# Designing a nanobody against elongation factor 1-beta

Target, elongation factor 1-beta from the TACK group: MKDLSVIIMGKMVIRYKIFPIDININLQTIYDEIKQKLAGLAEVGQFKTEPIAFGLSALILDIRVDDNVDIDSIESTIKESKNVSELEVIASTKV

Starting nanobody, numbered sequentially along the chain: QVQLQESGGGLVQPGGSLRLSCAASGTGANVDDMGWYRQAPGKERELVASIFEGLSPDYAESVEGRFTISRDNVKNTLYLQMNSLKPEDTAMYYCRDFDTESWGQGTQVTVSS

This is the structural model for those sequences.
Amino acid sequence: MKDLSVIIMGKMVIRYKIFPIDININLQTIYDEIKQKLAGLAEVGQFKTEPIAFGLSALILDIRVDDNVDIDSIESTIKESKNVSELEVIASTKV
Amino acid sequence: QVQLQESGGGLVQPGGSLRLSCAASGTGANVDDMGWYRQAPGKERELVASIFEGLSPDYAESVEGRFTISRDNVKNTLYLQMNSLKPEDTAMYYCRDFDTESWGQGTQVTVSS
Repeated sequence: MKDLSVIIMGKMVIRYKIFPIDININLQTIYDEIKQKLAGLAEVGQFKTEPIAFGLSALILDIRVDDNVDIDSIESTIKESKNVSELEVIASTKV
Repeated sequence: QVQLQESGGGLVQPGGSLRLSCAASGTGANVDDMGWYRQAPGKERELVASIFEGLSPDYAESVEGRFTISRDNVKNTLYLQMNSLKPEDTAMYYCRDFDTESWGQGTQVTVSS
């Protein structure tokens, strides 16, 4: 009897744009929450923001994961934050 | 639109060093999200090192501790410093721009006595 094993050797990098529910929300707070919740599942990049409109900025977040990680789980985790209004995938790259 | 040109390959003895360069040119060219790959004859192209804005550099296990990826944003140039070279590092080396999915033409590295 033989078992076939699949060895996953690759990683993906995904860039997310994350919108706060309100211009008054501190994006660092959202970042810190996401980084803690994703610990052990993914590498979370450095804090980075992008101006969107007058007074509003979005969080730009690079995530590095093994190919076998369920991307829907990553995105669901980000959306659990009460301060997140919307999540957009800017880019997705298999490395 | 983005063109990549590798250079710095050559013949080197085991234990030697080389520094590869990848010059990015064209409208909107940058070296923010880049990688080095290599392909030996009869093998698949494999990732050697990657660098993304905001993430730590990442390396293939076989080169970790010997190779260093870096970039110069002023010159729009990506580098691979290769130290302690081994015969198994012999390959065609390519740079890749992850933003545009552009590839260079490659530079040959041959490690042989």

All structures and binding outcomes here were computed rather than measured.

## Serine 50 to phenylalanine, phenylalanine 52 to proline

In the nanobody's CDR2, Ser50 grazed the target's Arg64 and Val95, while Phe52 rested on target Val13 and Val95. Predicted binding was sharply reduced. No reliable pose emerged, though losing an aromatic ring from two hydrophobic valines is a plausible cause.

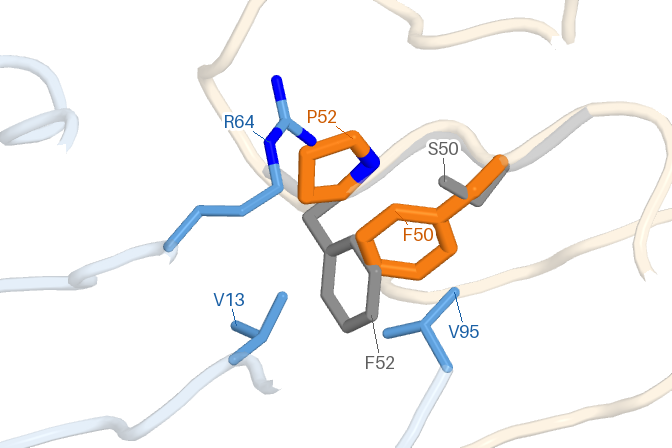
Serine 50 to phenylalanine and phenylalanine 52 to proline, overlaid on the earlier pose, with old side chains gray, new ones orange and target Val13, Arg64 and Val95 blue. These views use one predicted model apiece and draw its polar contacts as dashes; some don't hold up in repeat predictions, and the text doesn't count them.

## Serine 50 to asparagine, proline 57 to leucine

Like Ser50, CDR2's Pro57 only brushed the target's Arg64. This variant ranked far worse than the starting design. It could not be placed confidently, leaving no contacts to explain why.

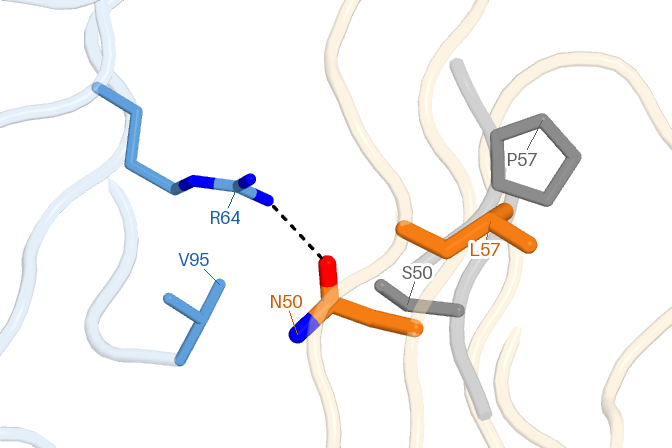
Serine 50 to asparagine and proline 57 to leucine, near target Arg64 and Val95.

## Glycine 54 to serine, phenylalanine 98 to tryptophan

Gly54 in CDR2 shared a backbone hydrogen bond with the target's Gln46, and Phe98 in CDR3 lay against target Thr93 and Val95. The pair was predicted to be damaging.

Ser54 kept that bond and added one to target Asp62. Trp98 left Val95 for target Val13, Arg15 and Ala91 through Thr93, and the nanobody's Arg96 lost its bond to the target's Lys94 backbone. The larger ring may have unsettled CDR3.

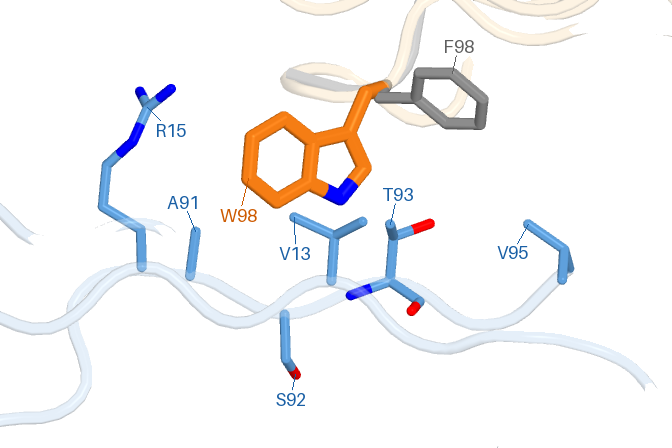
Phenylalanine 98 to tryptophan, with target Val13, Arg15, Thr93 and Val95.

## Serine 50 to alanine, serine 56 to glutamate

Ser50 made only glancing contacts, while Ser56 in CDR2 hydrogen-bonded through its backbone to the target's Arg64. Predicted binding was essentially unchanged, and the starting design remained the current lead. Ala50 still grazed target Val95, and Glu56 kept the bond, which needs no particular side chain.

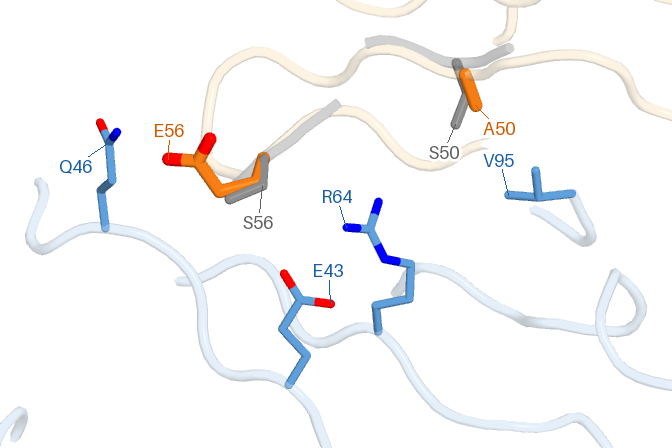
Serine 50 to alanine and serine 56 to glutamate, beside target Glu43, Arg64 and Val95.

## Aspartate 33 to asparagine, phenylalanine 52 to tryptophan

CDR1's Asp33 formed a salt bridge with the target's Arg15, and Phe52 covered target Val13 and Val95. The variant ranked better and became the current lead.

Asn33 scarcely reached Arg15. Trp52 retained both valines, extended to target Thr93 and Asp62, and hydrogen-bonded to the latter, which the nanobody's Leu55 stopped touching. Broader aromatic coverage may have outweighed the lost bridge, though neither mutation was tested alone.

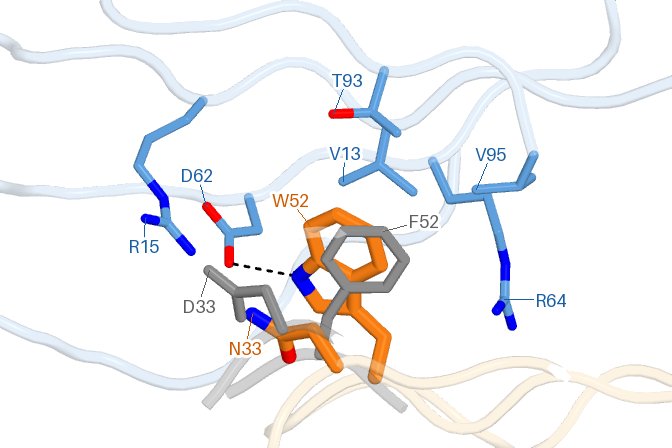
Aspartate 33 to asparagine and phenylalanine 52 to tryptophan, with target Val13, Arg15, Asp62 and Val95.

## Glycine 28 to aspartate, glycine 54 to serine

Gly28 in CDR1 had no lasting target contact, and Gly54 now only skimmed the target's Gly45 and Gln46. Predicted binding improved, and both mutations were carried forward.

Asp28 stayed clear of the target. Ser54 restored the Gln46 backbone bond and hydrogen-bonded to target Asp62. The nanobody's Leu55 regained Asp62, while Trp52 let go of Asp62 and Thr93. Replacing a flexible glycine may have steadied CDR2, but Asp28 could also have contributed.

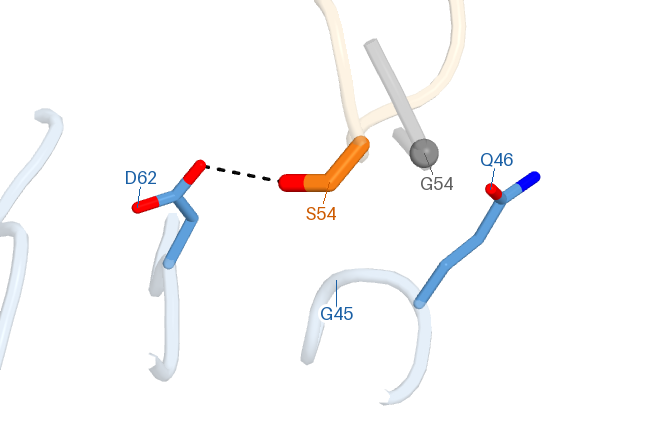
Glycine 54 to serine, with target Gly45, Gln46 and Asp62.

## Leucine 55 to tyrosine, glutamate 101 to serine

Leu55 nestled among the target's Val13, Glu43, Gly45, Asp62 and Arg64, whereas CDR3's Glu101 just brushed target Thr93. The combination was predicted to be highly damaging.

Ser101 remained peripheral. Tyr55 hydrogen-bonded to the target backbone from Asp62 to Arg64 but abandoned Val13 and Glu43. The nanobody's Asp58 gained a salt bridge to Arg64, while Ser56 lost bonds to Glu43 and Arg64. The ring probably fitted this site less well than leucine.

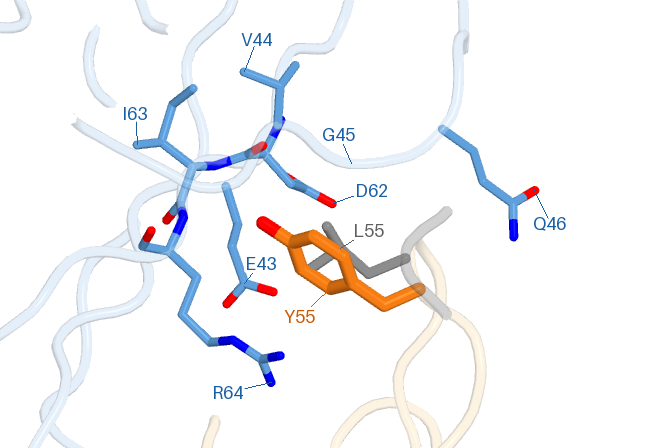
Leucine 55 to tyrosine, among target Glu43, Gly45, Asp62 and Arg64.

## Serine 54 to leucine, phenylalanine 98 to tryptophan

Ser54 bonded to the target's Gln46 and Asp62, and Phe98 sat on target Thr93 and Val95. This variant ranked worse than the current lead.

Leu54 kept the backbone bond and leaned on Gln46 and Asp62, while the nanobody's Ser56 lost its bonds to target Glu43. Trp98 touched the same residues as phenylalanine. Having now appeared in two poorer variants, it was a suspect, although its contacts here showed no defect.

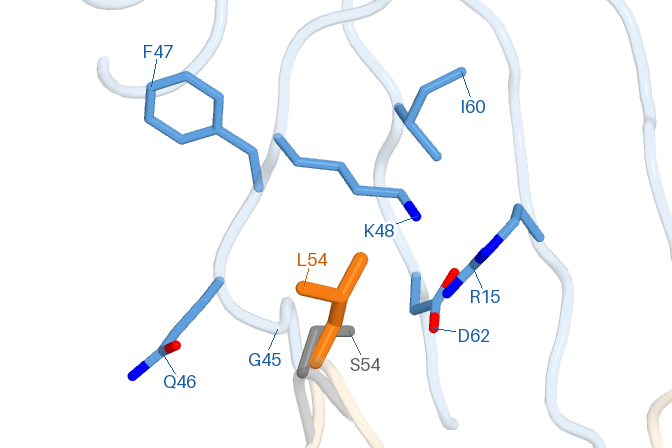
Serine 54 to leucine, near target Gln46, Lys48 and Asp62.

## Asparagine 33 to tyrosine, tryptophan 52 to aspartate

Asn33 lightly touched the target's Arg15, and Trp52 covered target Val13 and Val95. Predicted binding fell steeply.

Tyr33 reached target Val13 and Thr93. Asp52 formed a salt bridge with Arg15 but sat close to the target's negatively charged Asp62. Repulsion and lost hydrophobic cover likely outweighed the bridge.

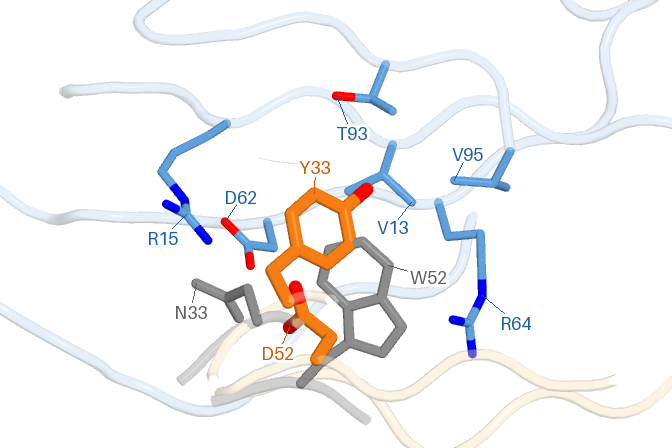
Asparagine 33 to tyrosine and tryptophan 52 to aspartate, with target Val13, Arg15, Asp62 and Val95.

## Asparagine 33 to phenylalanine, serine 56 to threonine

Asn33 was marginal to the interface, while Ser56 bonded to the target's Glu43 and Arg64 through both backbone and side chain. The variant ranked much worse.

Phe33 only grazed target Arg15. Thr56 kept a side-chain bond to Glu43 and a backbone bond to Arg64. Since glutamate had been tolerated at 56 earlier, the aromatic at 33 may have mattered, but the contacts hardly explain so large a drop.

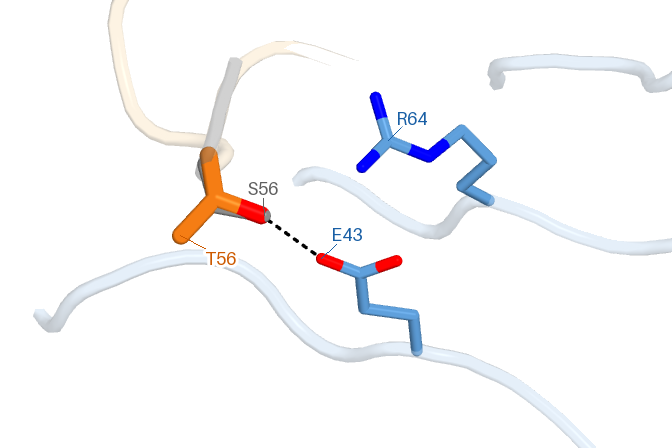
Serine 56 to threonine, beside target Glu43 and Arg64.

## Serine 54 to asparagine, proline 57 to leucine

Ser54 held the target's Gln46 and Asp62, and Pro57 skirted target Arg64. These mutations were predicted to be tolerated, without displacing the current lead.

Asn54 preserved serine's hydrogen bonds, and Leu57 stayed peripheral. That hints that Asn50 was the problem in the earlier Leu57 variant, although the backgrounds differed.

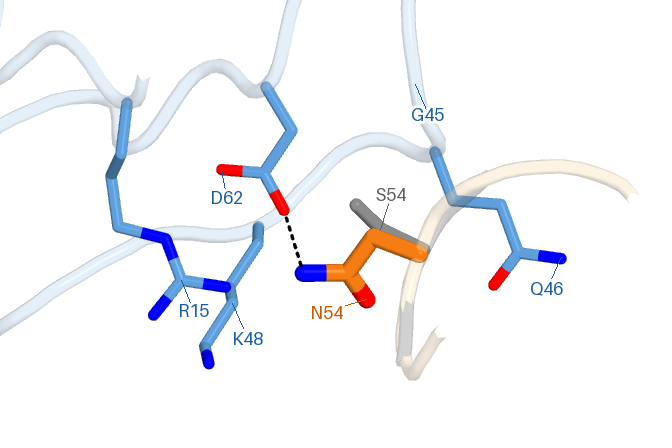
Serine 54 to asparagine, with target Gln46 and Asp62.

## Glutamate 53 to threonine, aspartate 58 to tryptophan

These CDR2 residues formed salt bridges, Glu53 with the target's Lys48 and Asp58 with its Lys11. Predicted binding was greatly reduced. Thr53 merely brushed target Gln46, and Trp58 lay against Lys11. Packing apparently could not replace charge pairing with the lysines.

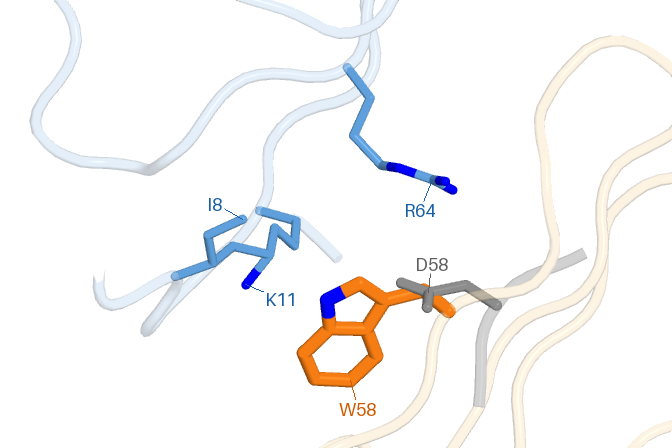
Aspartate 58 to tryptophan, with target Ile8, Lys11 and Arg64.

## Serine 54 to proline, phenylalanine 98 to tyrosine

Ser54 supplied the backbone bond to the target's Gln46, while Phe98 contacted target Thr93 and Val95. The result ranked far below the current lead.

Tyr98 kept those contacts. Pro54 pressed against target Gly45, Gln46 and Asp62 without hydrogen bonding, consistent with proline's missing amide hydrogen. Despite new bonds elsewhere, the nanobody's Trp52 and framework Leu47 both left Val95, suggesting a shifted fit.

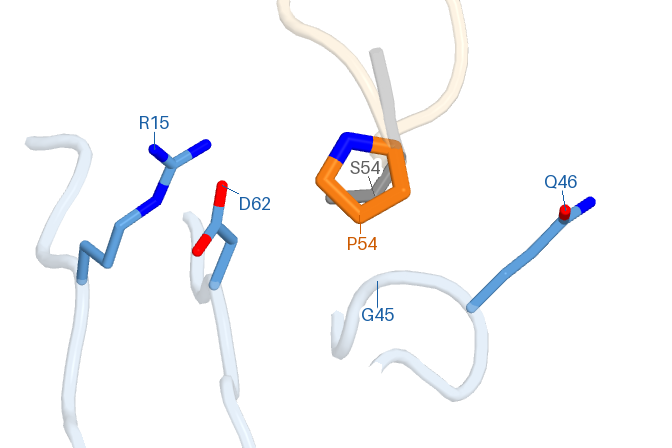
Serine 54 to proline, near target Gly45, Gln46 and Asp62.

## Serine 54 to arginine, leucine 55 to phenylalanine

Ser54 bonded to the target's Gln46 and Asp62, and Leu55 spanned target Val13, Glu43, Gly45, Asp62 and Arg64. Together the mutations were predicted to be severely damaging.

Arg54 kept the backbone bond but brought positive charge near target Lys48. Phe55, like tyrosine before it, lost Val13, and the nanobody's Ser56 shed bonds to Glu43 and Arg64. Repulsion and bulk may both have contributed.

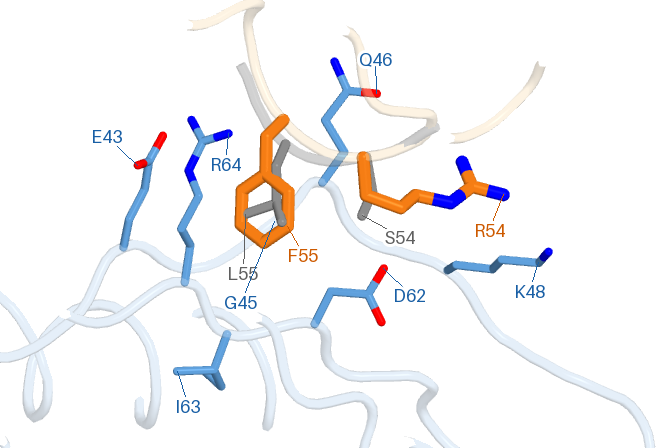
Serine 54 to arginine and leucine 55 to phenylalanine, with target Gln46, Lys48, Asp62 and Arg64.

## Asparagine 30 to serine, serine 54 to leucine

CDR1's Asn30 had no persistent target contact, while Ser54 bonded to the target's Gln46 and Asp62. This pair was predicted to be advantageous and entered the current lead.

Ser30 remained off the interface. Leu54 kept the backbone bond and packed against Gln46 and Asp62. The nanobody's Glu53 and Asp58 settled against target Lys48 and Arg64 respectively, although Ser56 lost several bonds. Added packing may explain the gain, which would further implicate Trp98 in the earlier Leu54 variant, but Ser30's share is unknown.

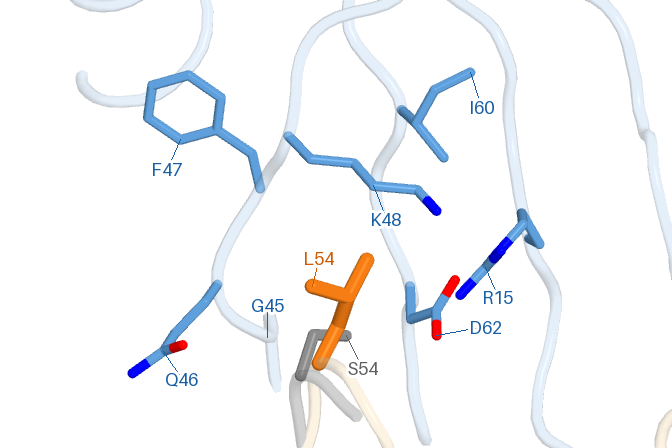
Serine 54 to leucine, beside target Gln46, Lys48 and Asp62.

## Glutamate 53 to aspartate, leucine 54 to tyrosine

Glu53 now bridged the target's Arg15 and Lys48, and Leu54 rested on target Gln46 and Asp62. Predicted binding was reduced.

Asp53 formed neither salt bridge, probably because it was too short. Tyr54 retained the backbone bond but traded Asp62 for Lys48.

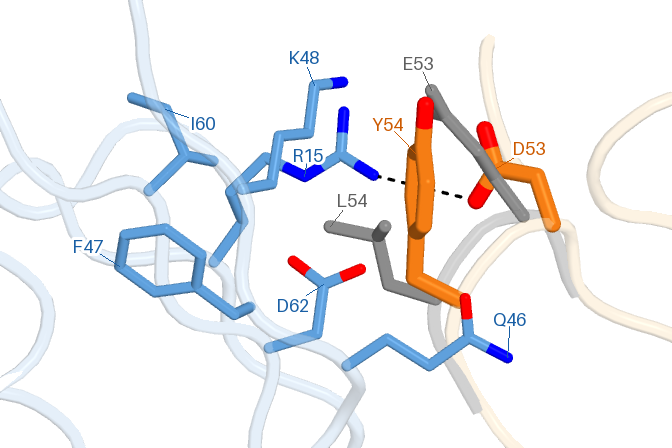
Glutamate 53 to aspartate and leucine 54 to tyrosine, with target Arg15, Gln46, Lys48 and Asp62.

## Serine 50 to alanine, aspartate 58 to phenylalanine

Ser50 grazed the target's Arg64, while Asp58 lay against it and paired with target Lys11. The variant ranked worse.

Ala50 made no stable contact, and Phe58 only skimmed Arg64, though the nanobody's Ser56 regained bonds to target Glu43 and Arg64. Because Ala50 had been tolerated before, the lost salt bridge was the likelier cause.

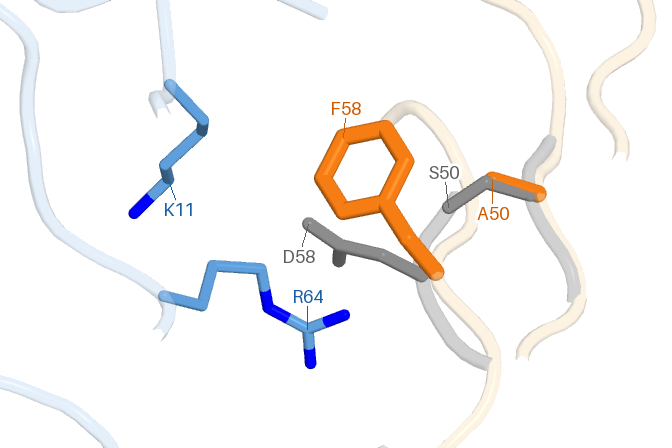
Serine 50 to alanine and aspartate 58 to phenylalanine, near target Lys11 and Arg64.

## The final design and what this target wants

The best design carried Asp28, Ser30, Asn33, Trp52 and Leu54. It ranked far better than the start, with a confidently predicted interface.

Final nanobody: QVQLQESGGGLVQPGGSLRLSCAASGTDASVDNMGWYRQAPGKERELVASIWELLSPDYAESVEGRFTISRDNVKNTLYLQMNSLKPEDTAMYYCRDFDTESWGQGTQVTVSS

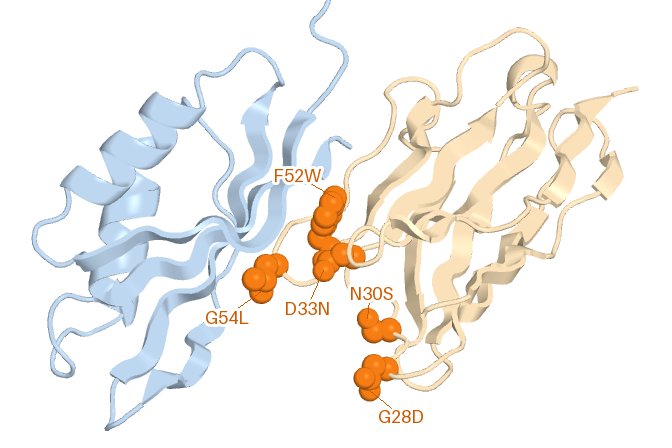
The final complex, with the target pale blue, the nanobody pale orange and side chains that differ from the start as orange spheres.

The predictions favored an interface carried mainly by CDR2: a large aromatic at 52 over the target's Val13 and Val95, and leucine at 55 between target Val13, Glu43 and Arg64. Nanobody Glu53 reached target Arg15 and Lys48, while Asp58 paired with target Lys11. Position 54 suited serine, asparagine or leucine, each preserving the backbone bond to target Gln46, and position 56 bonded through its backbone to target Arg64. Nanobody Leu47, Arg96 and Phe98 held the target's Thr93 to Val95 tail.

Although mutations always came in pairs, the predictions argued against removing the acids at 53 and 58, shortening Glu53, or placing aspartate or proline at 52 and arginine or proline at 54. They also disfavored aromatics at 33 and 55, and anything larger than serine at 50 or phenylalanine at 98.